The target is the enamine deaminase RidA (YjgF/YER057c/UK114 family) from Pseudomonadota.

Target sequence: MAAQSFHLRPGGEKAFGYAQAVRVGDTLHIAGSLSLDEDFAPLHAGDMGRQIGAAYDAIRRTLAAFGGTLANVVRETIYVTDMDAFIAANDVRMEAYAGWHPATTAVEVRRLAFPECMVEIEVTAVL

Starting minibinder: SIKMSKEEFRDLFENGSLNKLVDIVMDAGESGNEELLEIAGEIYAEYAAIKKSGKVPLSAKIRVRIMPLHQVLKFYSRRHPFIRRFL

Modelled complex:
């Protein structure tokens, strides 16, 4: 079963040695998505809700490259630096899923790869 | 082989897309374009020193590109050891 990789932001991803997603069969493994622009610059510093939105925009674009949507997400792991801020902004996440409920874990971590980033969202989708 | 002056590379680093910057340096590493690798190393070392000193502000665009450039140069330094003097 051949693996197919996809780069959303190829420059930064290749520089750090990863792909935004790898598809094996009907399973799409999507790397943790952060609130970044195309040049790996952090967006929406201090604003958890907007960072959540930006992370799902990256995930949507990744899924779309394989003909999928957020409704295909079955497993989700969310890494945050401020759990209270995340819970307060969870409506942004719920709106993104539009009634779908993936299997989700949320955990607080000391830091993410960029100090301005407060949330990282890692998902697995079945297409 | 891509030919690019130091001034052209600096412009790419400061104003161009990260995708193009990384593609050009990776291509130089894969093809053995030592002239371009040396230019990239010099530009990296210059901006890494400015960032470390903290004395001159760097634009957000420049600041976020230092680490990706470092990662690519470090990866190719195993094949092109002269790069290590810039890291």
């Amino acid at each position: 079963m051949a693996a197919q990789s996809f780069h959303l932001r190829p420059g930064g991803e290749k520089a750090f040695g990863y792909a935004q997603a790898v598809r094996v069969g009907d399973t799409l493994h999507i790397a943790g998505s952060l609130s970044l622009d195309e040049d790996f610059a952090p967006l929406h510093a201090g604003d958890m809700g907007r960072q959540i939105g930006a992370a799902y925009d990256a995930i949507r674009r990744t899924l779309a490259a394989f003909g999928g949507t957020l409704a295909n997400v079955v497993r989700e792991t969310i890494y945050v630096t401020d759990m209270d801020a995340f819970i307060a902004a969870n409506d942004v996440r719920m709106e993104a899923y539009a009634g779908w409920h993936p299997a989700t874990t949320a955990v607080e971590v000391r830091r993410l790869a960029f100090p301005e980033c407060m949330v990282e969202i890692e998902v697995t989708a079945v297409l | 082989s891509i030919k690019m002056s130091k001034e052209e590379f600096r412009d790419l680093f400061e104003n161009g897309s990260l995708n193009k910057l990384v593609d050009i340096v990776m291509d130089a590493g894969e093809s053995g374009n030592e002239e371009l690798l040396e230019i990239a190393g010099e530009i990296y070392a210059e901006y890494a020193a400015i960032k470390k000193s903290g004395k001159v502000p760097l634009s957000a665009k420049i600041r976020v590109r230092i680490m990706p450039l470092h990662q690519v140069l470090k990866f190719y330094s195993r094949r092109h050891p002269f790069i290590r003097r810039f890291l």

Nothing here is measured in a lab: the structures are predicted, and each outcome is judged by how a model scores the interface.

Round 1 makes L18T+V64L in the starting binder. Its L18, on helix 2, rests against target G11, D39 and F40 and forms a backbone hydrogen bond to D39, while its V64, on helix 4, touches target A41. The variant is inferior by the score and is dropped. The model cannot place it reliably, though a small polar threonine plausibly covers this patch less well.

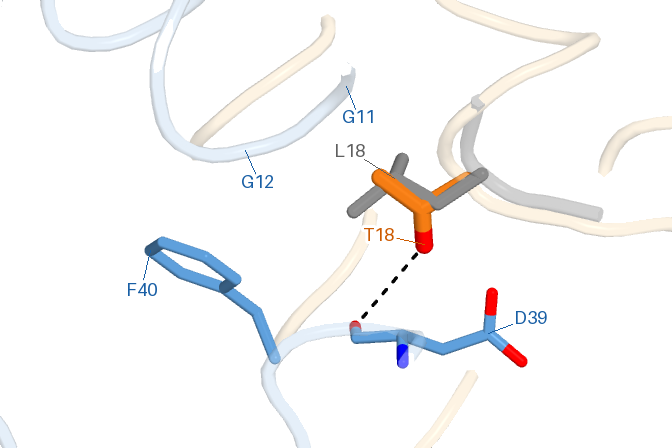
Binder L18T, with the old side chain gray, the new one orange, and target G11, G12, D39 and F40 blue. Dashes in these pictures mark polar contacts in a single prediction; some don't hold up in repeat predictions, and the text doesn't count them.

Round 2 tries L18I+V22T, changing the same leucine and binder V22, which lies against target G11 and A15. The pair is expected to reduce affinity. No dependable binding mode emerges, but a hydroxyl may be unwelcome beside the target's alanine methyl group.

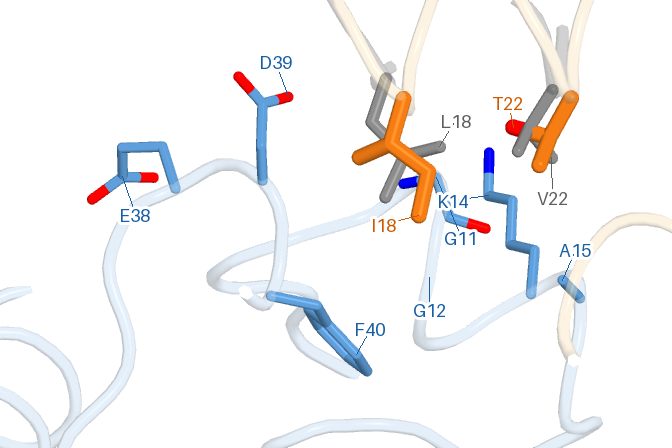
Binder L18I+V22T near target G11, A15, D39 and F40.

Round 3, again from the start, is D23Y+V72Y. Binder D23 forms a salt bridge with target K14, and binder V72 touches target A15. By the model, this design is far less likely to bind. Its placement is uncertain, and either the missing charge pair or aromatic crowding could be responsible.

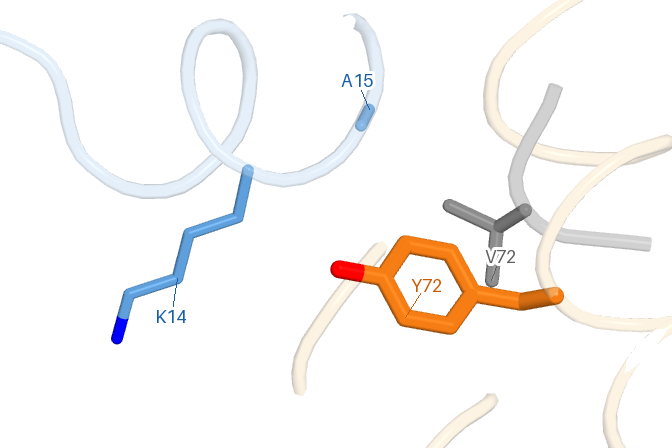
Binder V72Y beside target K14 and A15.

Round 4 combines L18V+V72L, at the binder's contacts with target G11, D39 and F40 and with target A15, respectively. The score is essentially unchanged, so the start remains the best design so far. Binder V18 keeps only target D39, hydrogen bond included, and binder L72 still meets target A15. Binder V64 picks up target F40 while binder V22 loses target A15, so gains and losses may balance.

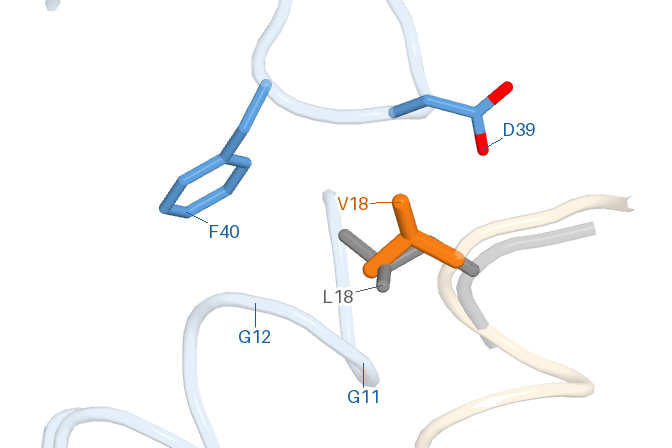
Binder L18V with target G11, G12, D39 and F40.

Round 5 is N19D+V72A. Binder N19 touches target P10 and hydrogen-bonds to the backbone of target G11, while binder V72 covers target A15. A large reduction in affinity is expected. Without a trustworthy complex, the reasons are inferred: aspartate lacks asparagine's hydrogen bond donor, and alanine may not reach the target.

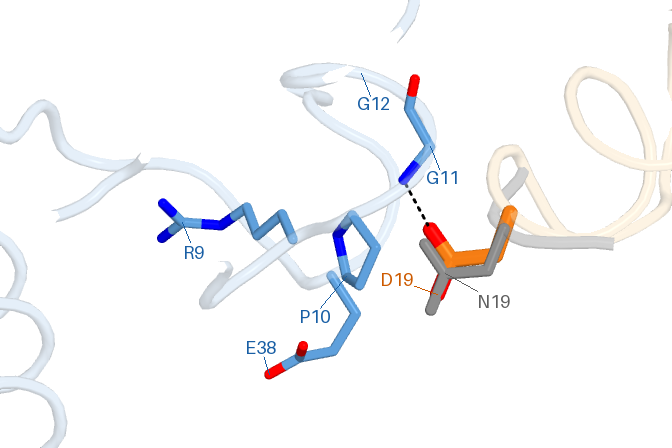
Binder N19D near target R9, P10 and G11.

Round 6 introduces L18F+V22A at the two binder residues that share target G11. The result is inferior to the start by the score. The model settles on no clear arrangement; perhaps an added ring cannot replace the packing removed one helical turn away.

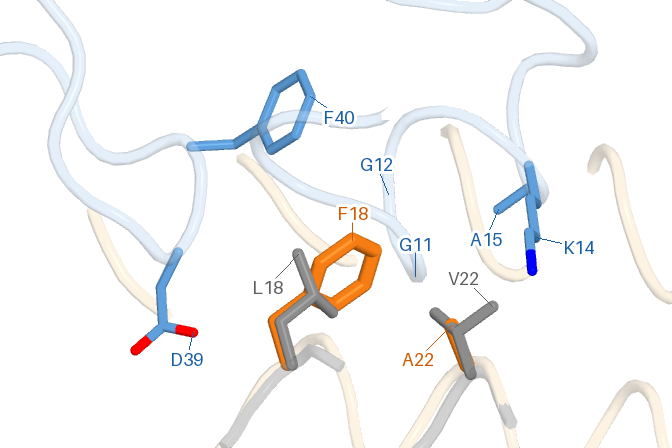
Binder L18F+V22A with target G11, A15, D39 and F40.

Round 7 tests N19Y+R65N, replacing the binder's hydrogen-bonding asparagine at target G11 and the arginine that forms a salt bridge with target D39. The model finds binding much less likely. The geometry is unresolved, but two polar anchors are probably lost together.

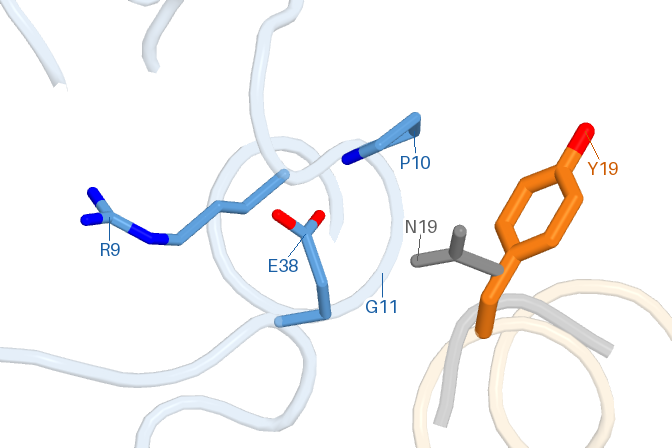
Binder N19Y beside target R9, P10, G11 and E38.

Round 8 makes M26Y+Q71T. Binder M26 only grazes target K14, and binder Q71 leans on target F16. Affinity is expected to fall. The new contacts cannot be read with confidence, although threonine may be too short to reach the target's ring.

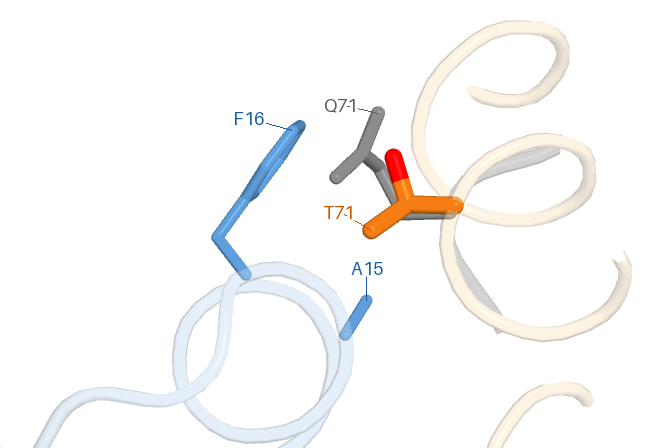
Binder Q71T near target A15 and F16.

Round 9 puts N19K+V22M where the binder meets target P10, G11 and A15. It is far inferior by the score, and the starting design stays. No reliable fit is found, possibly because long side chains are awkward so close to the target's backbone.

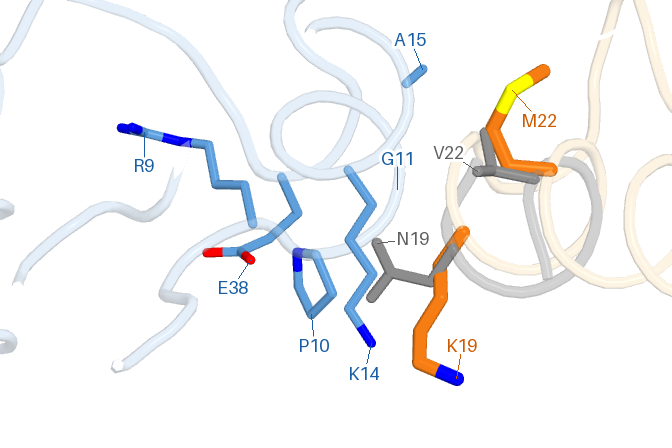
Binder N19K+V22M with target P10, G11, K14 and A15.

Round 10 is L18M+F75R. Binder L18 sits on target G11, D39 and F40, whereas binder F75, on helix 4, has no consistent partner. The pair is expected to enhance affinity and becomes the best design so far. Binder M18 keeps the leucine's contacts except target F40, and binder R75 hydrogen-bonds to the backbone of target K14 and A15. Arginine likely suits the exposed carbonyls at the end of that target helix, though neither substitution is tested alone.

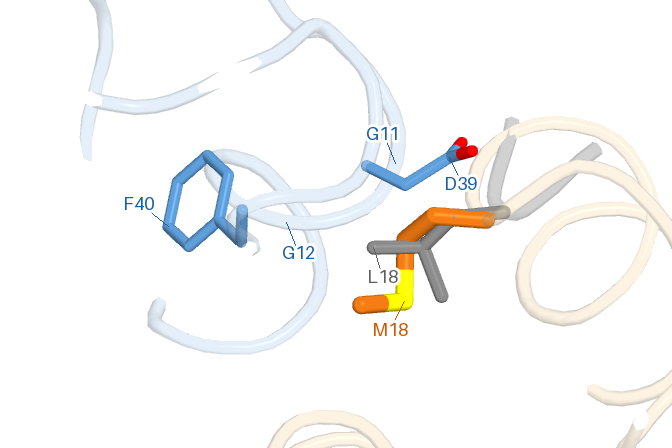
Binder L18M beside target G11, G12, D39 and F40.

Round 11 adds P68E+R75M to that design, changing the binder's proline against target F16 and its new backbone-binding arginine. The variant is less likely to bind, by the model, and is set aside. Binder E68 still touches target F16, and binder M75 touches target A15 without hydrogen bonds. Elsewhere, packing shifts from target G11 and A41 toward F114 and A15. The lost bonds, or a charge beside a nonpolar ring, may explain the drop.

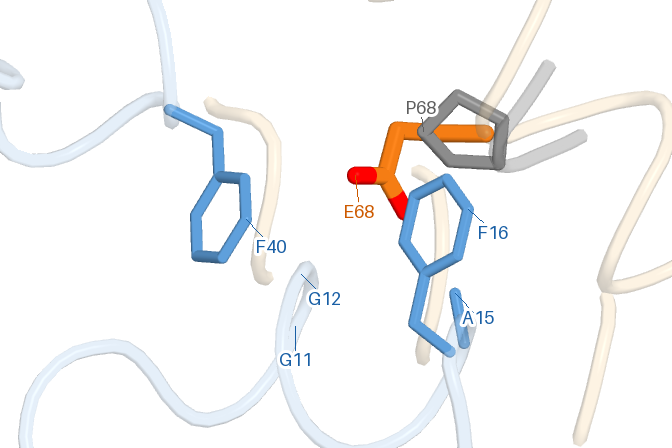
Binder P68E near target A15, F16 and F40.

Round 12 tries N19S+R75Y, replacing the binder side chains that hydrogen-bond to the target backbone at G11, K14 and A15. The score rates it inferior to the round 10 design. The serine just brushes target P10 and G11, and the tyrosine finds no lasting contact. A regained salt bridge between binder D23 and target K14 apparently cannot compensate.

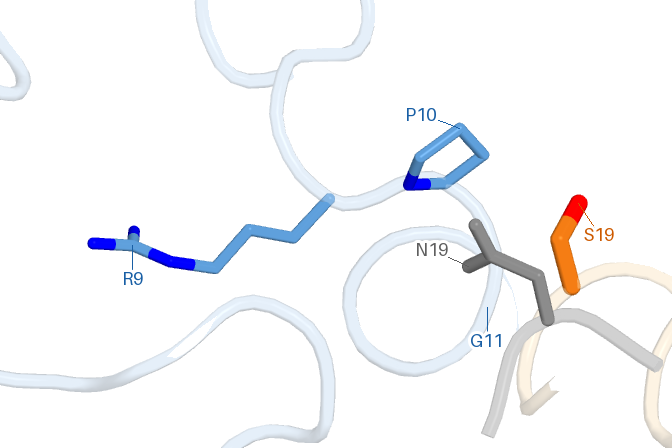
Binder N19S with target R9, P10 and G11.

Round 13 makes A45R+P68V. Binder A45, on helix 3, has no regular target contact, and binder P68 touches target F16. This design is far superior by the score, and both substitutions are carried forward. Binder V68 spans target A15 and F16, while binder R45 still has no partner. Binder A60, R63 and M67 gain target P42, P115 and F114, respectively, as binder V22 and V64 release target A15 and A41. Removing proline may let helix 4 seat better, but an indirect effect of the arginine is also possible.

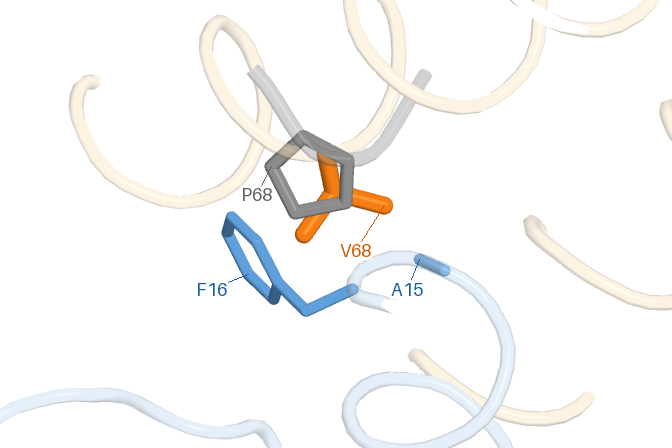
Binder P68V beside target A15 and F16.

Round 14 tests R65H+V68L, at the binder's salt bridge to target D39 and its contact with target A15 and F16. It is expected to reduce affinity sharply. Binder H65 disengages, while binder L68 keeps both partners. Despite some new packing along helix 2, binder M18 loses its hydrogen bond to target D39, and contacts with target K14 and P42 disappear. The salt bridge may hold the binder in register, although leucine's bulk could also shift it.

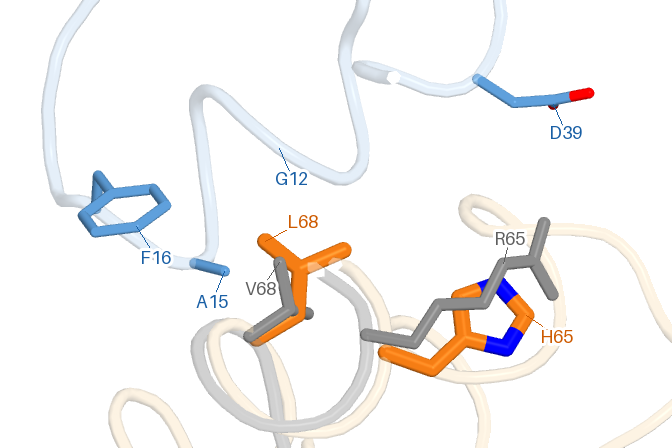
Binder R65H+V68L with target G12, A15, F16 and D39.

Round 15 applies N19H+A60G to the round 13 design, where binder N19 bonds to target G11 and binder A60 touches target P42. Binding becomes less likely, by the model. The histidine lies against target P10 and G11 without the hydrogen bond, and the glycine only skims target P42 and E116. Either loss could matter.

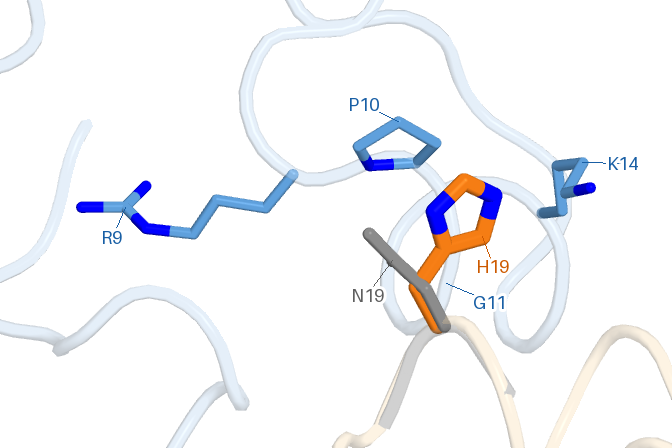
Binder N19H near target R9, P10, G11 and K14.

Round 16 is V72M+R75F, altering the binder's packing on target A15 and its bonds to the backbone of target K14 and A15. By the score, it is inferior to the best design so far. Binder M72 retains target A15, but binder F75 makes no stable contact and binder R63 leaves target P115. Phenylalanine's inability to donate side-chain hydrogen bonds is a likely cause.

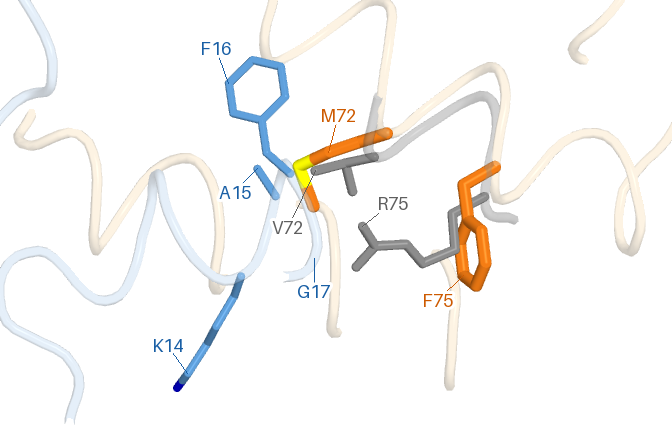
Binder V72M+R75F with target K14, A15, F16 and G17.

Round 17 tries N19Q+R75Y, again at the binder's links to the backbone of target G11, K14 and A15. Reduced affinity is expected. The glutamine merely touches target P10, the tyrosine stays unengaged, and binder R63 and V68 lose their packing on target P115 and A15. Glutamine keeps the amide but may be too long to position it.

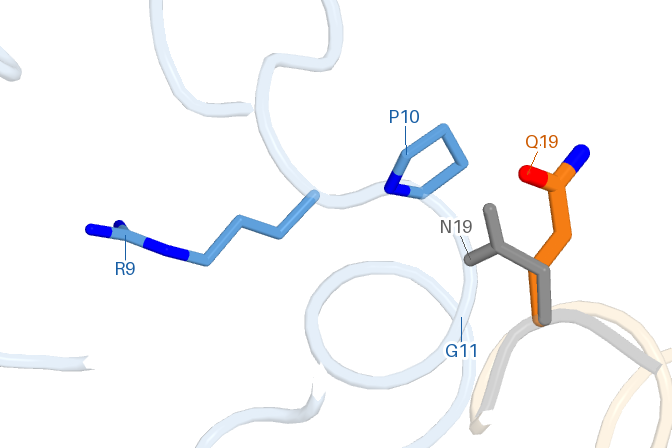
Binder N19Q beside target R9, P10 and G11.

The overall best is the round 13 design, L18M+A45R+P68V+F75R, which is far superior to the start by the score and has a confidently predicted interface.

Final sequence: SIKMSKEEFRDLFENGSMNKLVDIVMDAGESGNEELLEIAGEIYREYAAIKKSGKVPLSAKIRVRIMVLHQVLKRYSRRHPFIRRFL

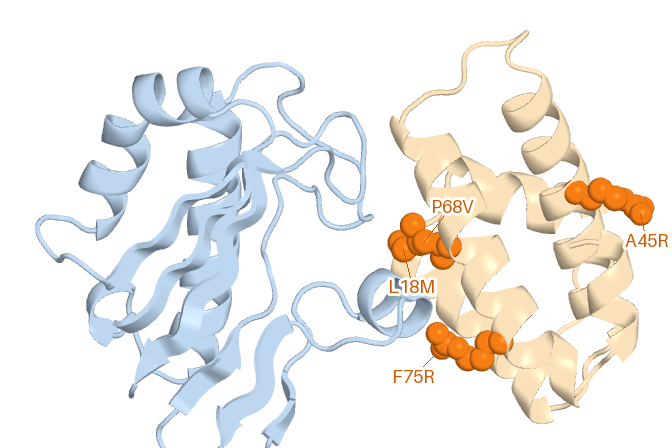
The whole final complex, with the target pale blue, the binder pale orange, and side chains that differ from the start as orange spheres.

Since substitutions always come in pairs here, preferences at single positions are inferences. On binder helix 2, the predictions favor a nonpolar residue such as methionine at 18, asparagine at 19 for the backbone of target G11, and a compact valine at 22. Binder D23 and M26 engage target K14 through charge and packing.

On binder helix 4, they favor arginine at 65 for target D39 and at 75 for the backbone of target K14 and A15, with binder R63 pairing with target E116. Binder M67, V68, Q71 and V72 cover target A15 and F16, while binder A60 and V64 supply small nonpolar surfaces for target P42, F40 and F114.

The predictions argue against replacing binder N19, R65 or R75, since every variant doing so is inferior by the score. Designs introducing aromatic rings at binder positions 18, 23, 26 or 72 also fare worse, and at 68 the favored design has valine rather than proline, glutamate or leucine.